Q: The target is a Roadblock/LAMTOR2 domain-containing protein from an unclassified member of Candidatus Altiarchaeales. The binder is an antibody Fv, with its heavy-chain domain called HC and its light-chain domain LC. Residues are numbered straight along each chain.
Target sequence: MRKSIDKRYIKGGKMLEKILADLNSVEGVTGSLITGKDGLVIAQRAPAGVDVDLASAMTATIFGTGDKAVKELKQGELVQEMIEGTAGKILVVAGKSVILMVMTDTKVNLGMIRREMMRCIKEIEESL
Starting Fv, HC then LC: VH: QVQLVQSGAEVKKPGSSVKVSCKASGGSFRGSSMSWVRQAPGQGLEWMGGIFSILGKINYAQKFQGRVTITADESTSTAYMELSSLRSEDTAVYYCARNDDRSISGLEIWGQGTMVTVSS VL: DIQMTQSPSTLSASVGDRVTITCRASRDVYFYLAWYQQKPGKAPKLLIYLAFLLQSGVPSRFSGSGSGTEFTLTISSLQPDDFATYYCQQRHPGPPITFGGGTKVEIK

Computed backbone of the complex, before any changes:
Amino acid sequence: MRKSIDKRYIKGGKMLEKILADLNSVEGVTGSLITGKDGLVIAQRAPAGVDVDLASAMTATIFGTGDKAVKELKQGELVQEMIEGTAGKILVVAGKSVILMVMTDTKVNLGMIRREMMRCIKEIEESL
Amino acid sequence: QVQLVQSGAEVKKPGSSVKVSCKASGGSFRGSSMSWVRQAPGQGLEWMGGIFSILGKINYAQKFQGRVTITADESTSTAYMELSSLRSEDTAVYYCARNDDRSISGLEIWGQGTMVTVSS
Amino acid sequence: DIQMTQSPSTLSASVGDRVTITCRASRDVYFYLAWYQQKPGKAPKLLIYLAFLLQSGVPSRFSGSGSGTEFTLTISSLQPDDFATYYCQQRHPGPPITFGGGTKVEIK
């Protein structure tokens, strides 16, 4: 039983890592990860030196608090989130089961990366 | 709205094992962890371990490592916790619990609890 | 495992009192802390998550504060329905999860 679950995890993990590798090849993307809504890492292609466990928890925190904010402030349903820092951007999109986070440089084409993330989240959900 | 329904109460002898089930209904089994928490009579809450149904990754509390086995059957949306080598101090209510999408750091959804009594 | 120390273990209070319960973590847990209410014979109920965010349906007299290693749960004006045991719980940014020892609030 435990070994069956582990085999499914290994296969699913390879698929998700390929999706993230392709996403990271997009111009301006510096890293990406997929986390559960509980904030635990599922797959990642984060830059060297990033604490992936903390980044995954922060990604779920950004989703959960943003989702609550739009509802409490009567802004409808959460579509996506973008946080802009002086060195780059963090973008977050959630599916039914998982959350996709992408880190970018300051010059990334936002229209393009948003479309790519929406495509990727659908593909991720289908592989799970 | 997700609900967690656990298997019924059990009376066990020392040295035996117990397997408690937790069926999720009314929502997705994926994307959230399922934790097992116990509470001995008159005592506090004690986290035993958890499993993530998407990845099957399992984490156990150190106290229970080696005696507890946590598994899941995604096709039936059911998680299981098996505790072996039972002792009288394992007499407790056993809960399954999980996060919701927005309540990171918290276990929002709890099963009704399963009383396990260990007596000779 | 991160140890969570709650104080006091028991307190007696009257309806209308301001009640404060403290929880201390043995290591930095950032704001990954939750508070629960439990009544006899019932499963715990989530009150506060991420140290300060009120769970849906929880009365506004409940509030949480703190970060890092020290956290408080406050009930601004105690009501009869608030007789219960309260637990803090950390998940420093992942498992293992640990709970505080609990604080029993007794209403006079």
How does this starting design sit?

A: It is modelled straddling a target helix, roughly Asp53 to Lys68, and the loop and strand from Lys37 to Ile42. LC covers much of the helix: its Tyr30 and Pro93 lie on the target's Leu54, Tyr32 on Ala57, and Phe31 and Leu50 on Thr61. HC reaches the loop, with Phe52 on the target's Leu40 and Asp101 in a salt bridge with Lys37. HC Ile104 bridges both regions. Every structure and every verdict on binding here comes out of a model; nothing was measured at the bench.

Q: Take two HC swaps together: Ile58Thr in CDR-H2 and Ile104Leu in CDR-H3. What were the old residues doing?

A: Ile58 only grazes the target's Arg2. Ile104 is busier, lying against Asp38, Ala57, Ala60 and Thr61. The pair brings a large predicted loss, so the starting design remains the running best. The model settles on no trustworthy placement, leaving no new contacts to read. Leu is about as greasy as Ile, so lost greasiness at 104 doesn't explain the result, and the pair can't be separated.

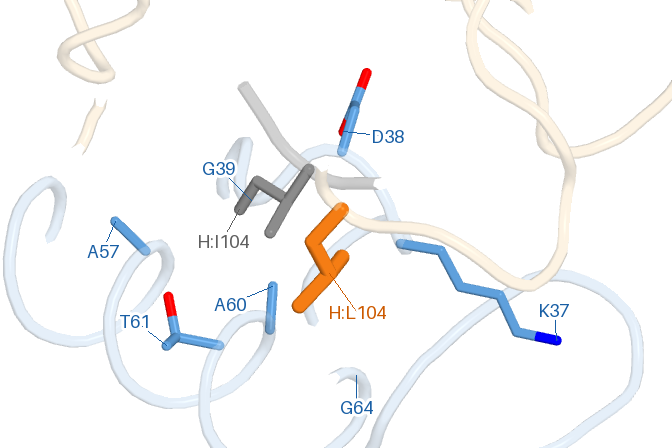
HC Ile104Leu near the target's Lys37, Asp38, Ala57, Ala60 and Thr61, with the old side chain gray, the new one orange and the target's residues blue. Each close-up shows one of several predicted models, with close polar atoms joined by dashes; some don't hold up in repeat predictions, and the text doesn't count them.

Q: Back on the starting design, what about HC Phe52Ile in CDR-H2 with LC Pro93Arg in CDR-L3?

A: HC Phe52 covers the target's Leu40, while LC Pro93 rests on Leu54. Predicted affinity falls sharply, and the variant is set aside. Again the modelled pose is too uncertain to show what Ile52 or Arg93 would touch. One possible reason is that Arg brings charge to a greasy spot by Leu54, though the loss of the Phe ring could matter as much.

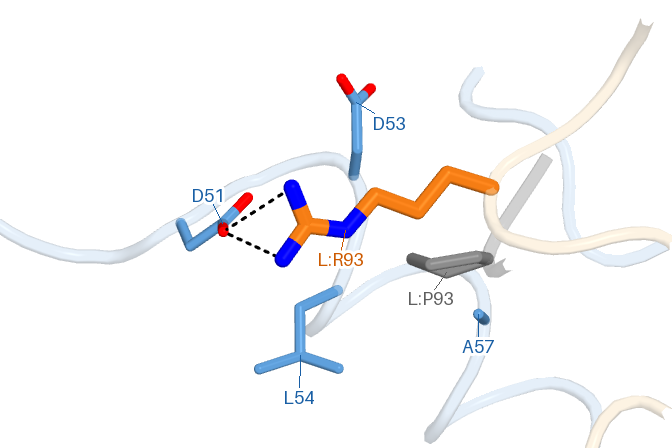
LC Pro93Arg, shown with the target's Asp51, Asp53, Leu54 and Ala57.

Q: Now HC Asn99Arg in CDR-H3, paired with LC Phe31Gly in CDR-L1?

A: Asn99 just brushes the target's Asp38, and Phe31 packs against Thr61. Binding is predicted to be essentially unchanged, so the running best stays put. Arg99 now lies along Lys37 and Asp38 and hydrogen-bonds to the backbone of Lys37, while Gly31 holds no steady contact. Perhaps the new Arg contacts make up for the missing Phe ring, but the pair doesn't prove it.

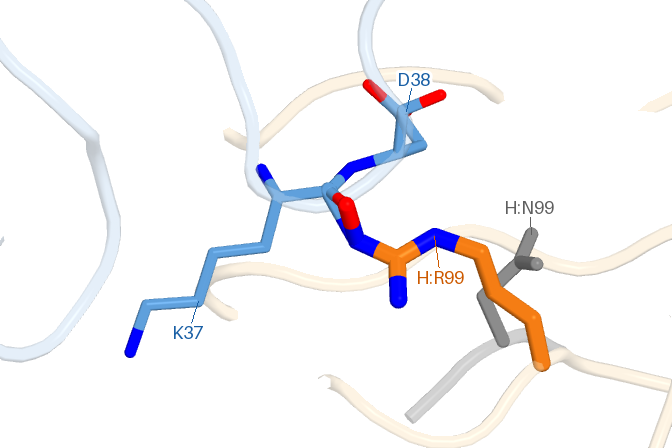
HC Asn99Arg beside the target's Lys37 and Asp38.

Q: Consider a single swap in CDR-L3, LC Arg91Ser. What is at stake?

A: The Arg91 side chain hydrogen-bonds to the backbone of the target's Asp38. With Ser there, the variant takes a large predicted loss and is not kept. No dependable pose emerges, so Ser91's surroundings are unknown. Ser is much shorter and carries no charge, so it probably can't replace what Arg does beside the acidic Asp38.

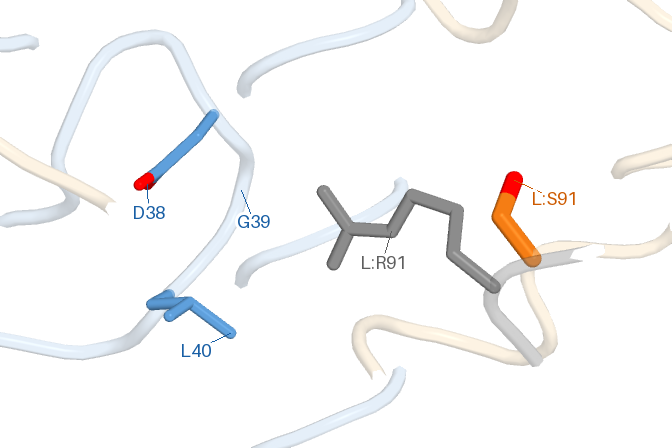
LC Arg91Ser with the target's Asp38, Gly39 and Leu40.

Q: HC Asp101Tyr, in CDR-H3, gives up an acid facing a lysine. How does that play out?

A: Asp101 both packs on the target's Lys37 and forms a salt bridge with it. Even so, predicted affinity barely moves, and the running best is retained. Tyr101 stays on Lys37 and spreads to Phe63 and Asp67. The broad aromatic contact may roughly repay the lost charge pairing.

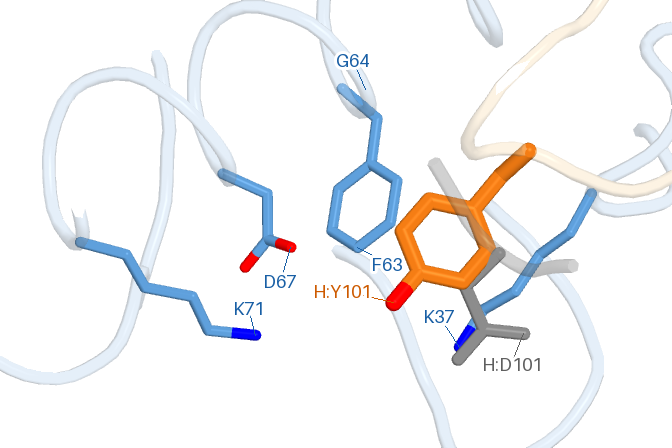
HC Asp101Tyr among the target's Lys37, Phe63, Gly64, Asp67 and Lys71.

Q: In CDR-L1, try LC Tyr32Arg on the same running best. What does Tyr32 contribute?

A: It packs on the target's Ala57 and hydrogen-bonds to Thr61. Arg is predicted to diminish binding clearly, though not as drastically as LC Arg91Ser, and the swap is dropped. The model offers no firm position for Arg32. A plausible reading is that a long, charged side chain is poorly suited to the small, greasy Ala57.

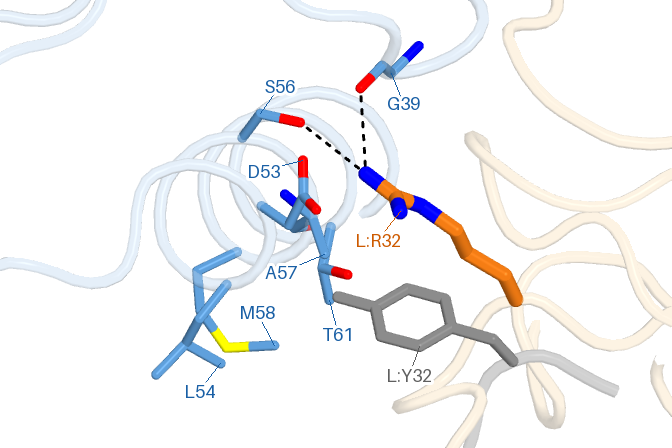
LC Tyr32Arg, drawn with the target's Leu54, Ala57, Met58, Thr61 and nearby residues.

Q: Same position, different chemistry: LC Tyr32Leu?

A: This too gives up the Tyr contacts, the packing on Ala57 and the hydrogen bond to Thr61. Here the variant shows a large predicted gain and becomes the new running best, so Leu32 is carried forward. Leu keeps the packing on Ala57 without the hydrogen bond. Elsewhere, HC Lys57 now packs on the target's Leu40 and HC Ile104 on Lys37 and Phe63, while LC Pro95 leaves Leu40. The likely reason is that a compact, greasy side chain suits Ala57 better than a polar or charged one.

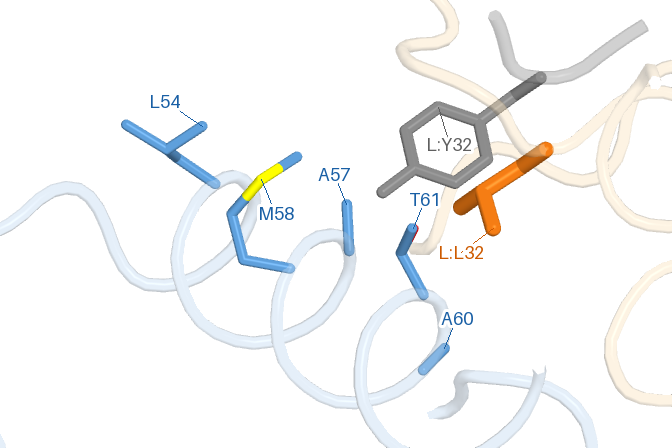
LC Tyr32Leu facing the target's Leu54, Ala57, Met58, Ala60 and Thr61.

Q: With Leu32 in place, what does HC Leu55Phe do in CDR-H2?

A: Leu55 packs on the target's Tyr9 and Ile42. Swapping in Phe leaves predicted binding about level, so Leu55 stays in the running best. Phe55 reaches further, touching Tyr9, Gly12, Leu16, Ile42 and Leu128, and its backbone pairs with that of Tyr9 in a hydrogen bond. The contacts don't explain why this wider reach earns nothing.

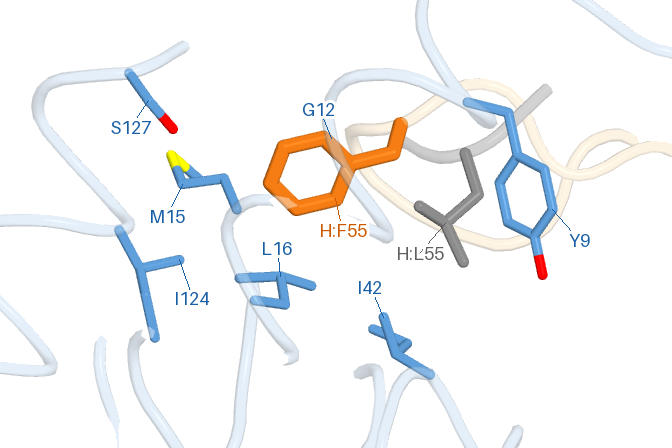
HC Leu55Phe with the target's Tyr9, Gly12, Leu16, Ile42 and neighbouring residues.

Q: Next to the running best, how do HC Ser33Gly in CDR-H1 and LC Tyr49Ile in the framework compare?

A: HC Ser33 packs on and hydrogen-bonds to the target's Asp38; LC Tyr49 merely skims Lys68. The two swaps together give a plain predicted loss and go no further. Gly33 scarcely meets Asp38, and Ile49 makes no steady contact, although HC Ile54 picks up Val98. Gly has no side chain with which to hydrogen-bond to Asp38, which may account for the drop, but Tyr49Ile could share in it.

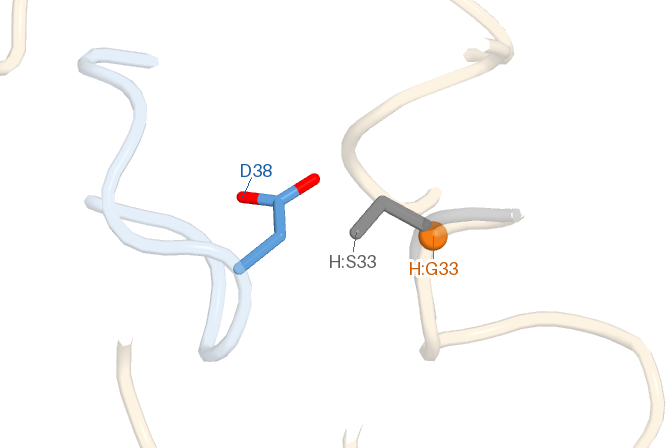
HC Ser33Gly at the target's Asp38.

Q: What if LC Tyr30, in CDR-L1, becomes an acid: Tyr30Asp?

A: In the running best, Tyr30 lies across the target's Leu54, Ala57 and Met58. Predicted affinity drops heavily with Asp, and Tyr30 is kept. The model can't place the variant with any assurance. Negative charge is probably unwelcome against such a greasy patch.

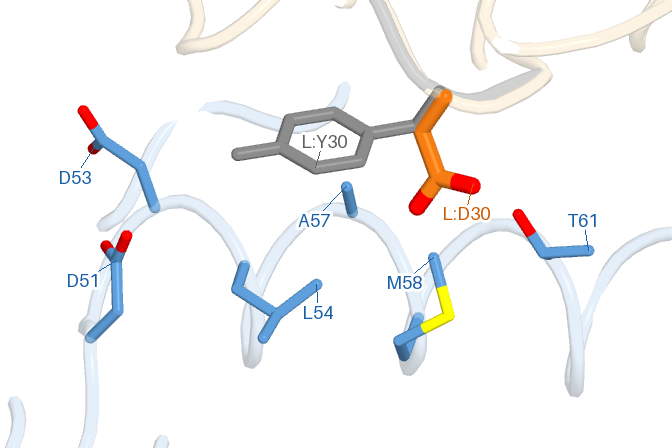
LC Tyr30Asp, with the variant laid onto the earlier design's pose, near the target's Leu54, Ala57, Met58 and Thr61.

Q: Two CDR-H2 swaps now: HC Phe52Tyr and HC Ile54Thr. Which contacts are in play?

A: Phe52 packs on the target's Asp38, Leu40 and Ile42, and Ile54 on Leu128. The combination is predicted to weaken binding, and the running best is unchanged. Tyr52 holds on to Leu40 and adds a hydrogen bond to the backbone of Ser97; Thr54 still meets Leu128. But HC Leu55 loses Tyr9, and HC Glu74 loses its salt bridge with Arg8, even as HC Arg30 moves away from the like-charged Arg8. Both swaps add polarity to a mostly greasy area, a possible cause that can't be assigned to either one.

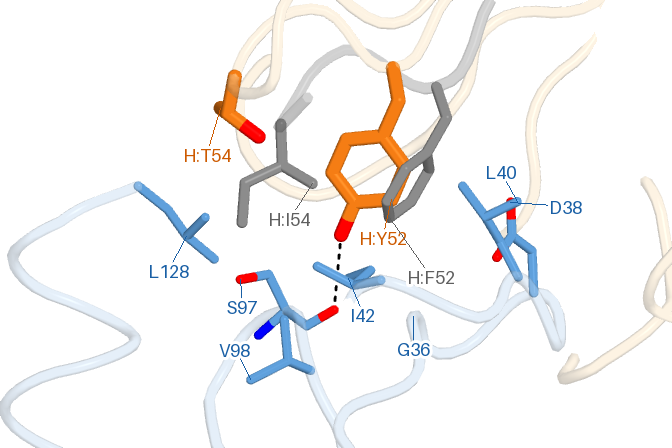
HC Phe52Tyr and HC Ile54Thr among the target's Asp38, Leu40, Ile42, Ser97, Val98 and Leu128.

Q: Consider a gentler-looking pair, HC Asp101Glu and LC Tyr30Phe, which keeps the charge at one position and the ring at the other.

A: Asp101 makes a hydrogen bond from its backbone to the target's Lys37, and Tyr30 covers Leu54, Ala57 and Met58. The predicted loss is nevertheless large, so neither swap is adopted. Glu101 has only faint contact with Lys37 and Lys96. Phe30 touches Met58 and Thr61 but no longer Leu54 or Ala57; HC Lys57 also leaves Leu40, and LC His92 leaves Asp53. Glu's extra length or Phe's missing hydroxyl may be to blame, and the pair doesn't say which.

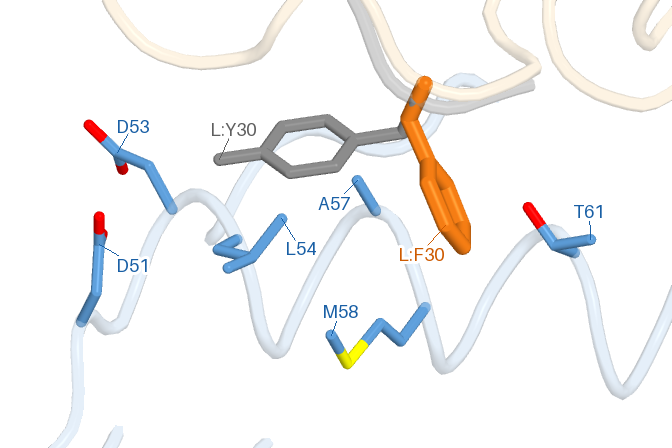
LC Tyr30Phe with the target's Asp53, Leu54, Ala57, Met58 and Thr61.

Q: How about two acids in CDR-H3, HC Asn99Glu and HC Ile104Asp?

A: Asn99 lightly touches the target's Lys37 and Asp38, while Ile104 packs on Lys37, Ala60 and Phe63. Together the swaps are predicted to diminish binding severely, and the running best stands. Their new contacts can't be read, because the modelled placement is unreliable. Asp104 would put charge where a greasy side chain meets Ala60 and Phe63, a likely problem, though Glu99 beside Asp38 may add to it.

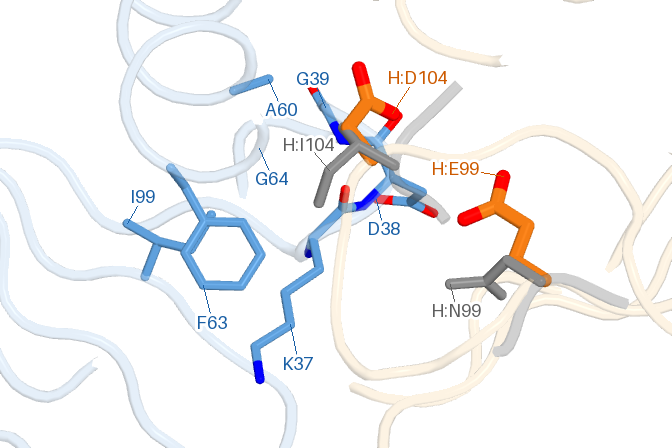
HC Asn99Glu and HC Ile104Asp near the target's Lys37, Asp38, Ala60 and Phe63.

Q: Can an aromatic return at LC 32? The variant is LC Leu32Phe with HC Gly31Gln in CDR-H1.

A: Leu32 packs on the target's Ala57, and Gly31 barely reaches Ser97. Predicted affinity falls a long way, and Leu32 and Gly31 both remain. Phe32 still packs on Ala57, and Gln31 gains a hydrogen bond to Ser97, yet the whole pose shifts. LC Tyr30 loses Ala57, LC Leu50 loses Gly64, and HC Lys57 loses Leu40. Phe's greater bulk might force that shift, but Gln31 can't be ruled out.

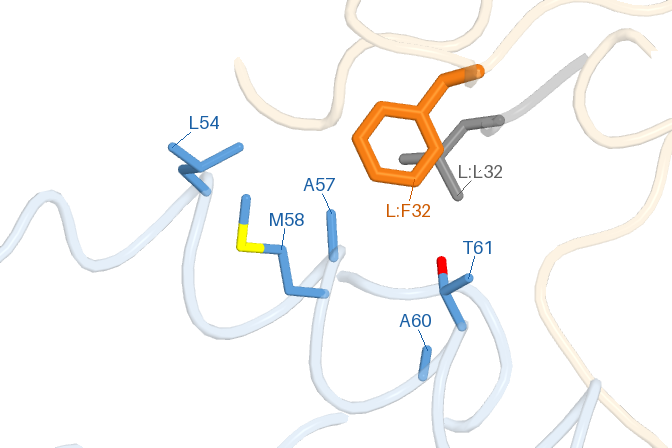
LC Leu32Phe with the target's Leu54, Ala57, Met58, Ala60 and Thr61.

Q: And LC Tyr30Ile, which is greasy but has no ring?

A: Tyr30 is again the residue spanning the target's Leu54, Ala57 and Met58. Ile costs a great deal of predicted binding, and the running best keeps its Tyr. No reliable pose is available for the variant. Since Ile is greasy too, greasiness alone seems not to be enough; the aromatic ring probably matters.

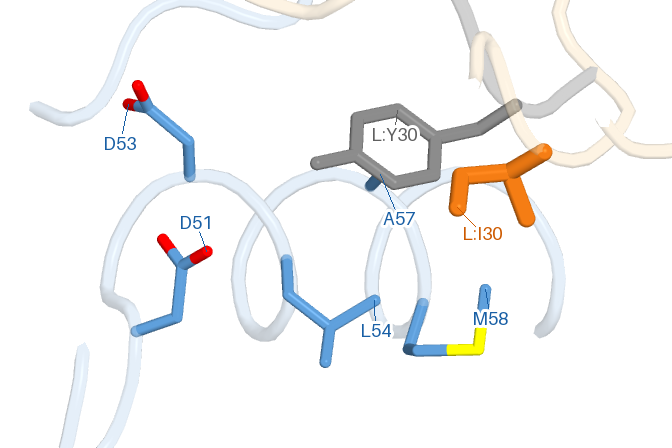
LC Tyr30Ile beside the target's Asp51, Asp53, Leu54, Ala57 and Met58.

Q: Turn to HC Ser32Tyr in CDR-H1 together with HC Ile104Val in CDR-H3. What is there before the swaps?

A: Ser32 has no steady contact, while Ile104 packs on the target's Lys37, Ala60 and Phe63. The pair yields a clear predicted gain and becomes the running best, so both swaps are carried forward. Tyr32 now packs on Ser97, and Val104 keeps all three of Ile104's contacts. In addition, HC Arg30 hydrogen-bonds to the backbone of Ser127 and moves off the like-charged Arg8, HC Ile54 reaches Ile42, and the backbones of HC Ser105 and Lys37 hydrogen-bond. HC Lys57 gives up Leu40. Tyr's larger aromatic surface is a plausible source of the gain, but the credit can't be divided between the two swaps.

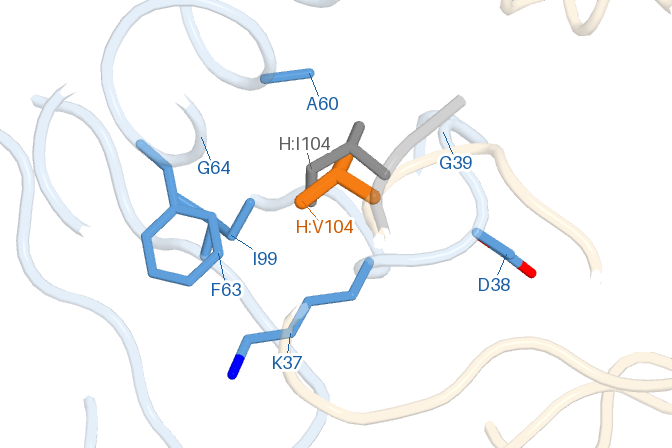
HC Ile104Val with the target's Lys37, Asp38, Ala60, Phe63 and neighbouring residues.

Q: So which design ends up on top, and how does it differ from the start?

A: It is that same HC Ser32Tyr and Ile104Val variant, which also carries LC Tyr32Leu. Its predicted affinity is far above the starting design's, and its modelled interface is confident.
Final Fv, HC then LC: VH: QVQLVQSGAEVKKPGSSVKVSCKASGGSFRGYSMSWVRQAPGQGLEWMGGIFSILGKINYAQKFQGRVTITADESTSTAYMELSSLRSEDTAVYYCARNDDRSVSGLEIWGQGTMVTVSS VL: DIQMTQSPSTLSASVGDRVTITCRASRDVYFLLAWYQQKPGKAPKLLIYLAFLLQSGVPSRFSGSGSGTEFTLTISSLQPDDFATYYCQQRHPGPPITFGGGTKVEIK

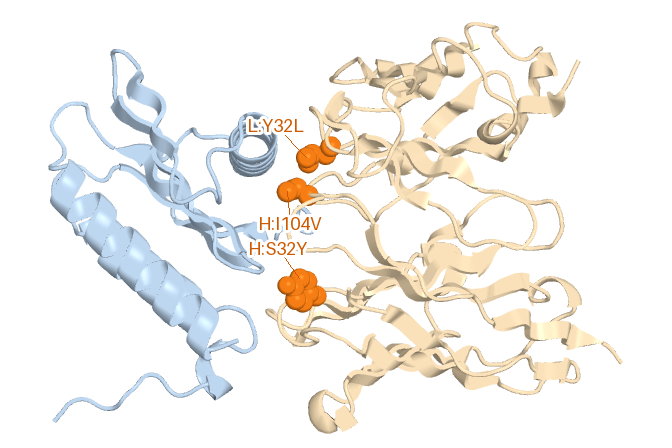
The whole final complex, with the target pale blue, the binder pale orange and the side chains that differ from the start shown as orange spheres.

Q: What, then, does this target want from a binder?

A: On the helix, the predictions favor a greasy, well-fitted LC surface. LC 30 wants Tyr over the target's Leu54, Ala57 and Met58: Asp and Ile each cost heavily alone, and Phe did so in a pair. LC 32 favors compact Leu on Ala57 over Tyr or Arg; Phe also fared badly, though alongside another swap.

At the 37 to 42 stretch, LC Arg91 by Asp38 looks hard to replace, at least with Ser. HC Ser33 also appears useful there, and HC Phe52 seems to suit Leu40, but both were tested only in pairs. HC 104, between loop and helix, favors Val or Ile; Leu and Asp both came with large losses, again in pairs.

Some positions look more forgiving. HC 55 accepts Leu or Phe, and HC 101 took Asp or Tyr equally well in the starting design, while Glu there was part of a losing pair. HC Tyr32 against Ser97 is promising but not isolated.

The main thing to avoid is charge pressed against the greasy helix face around Leu54, Ala57 and Met58. Nor do extra contacts promise tighter predicted binding, as HC Leu55Phe shows.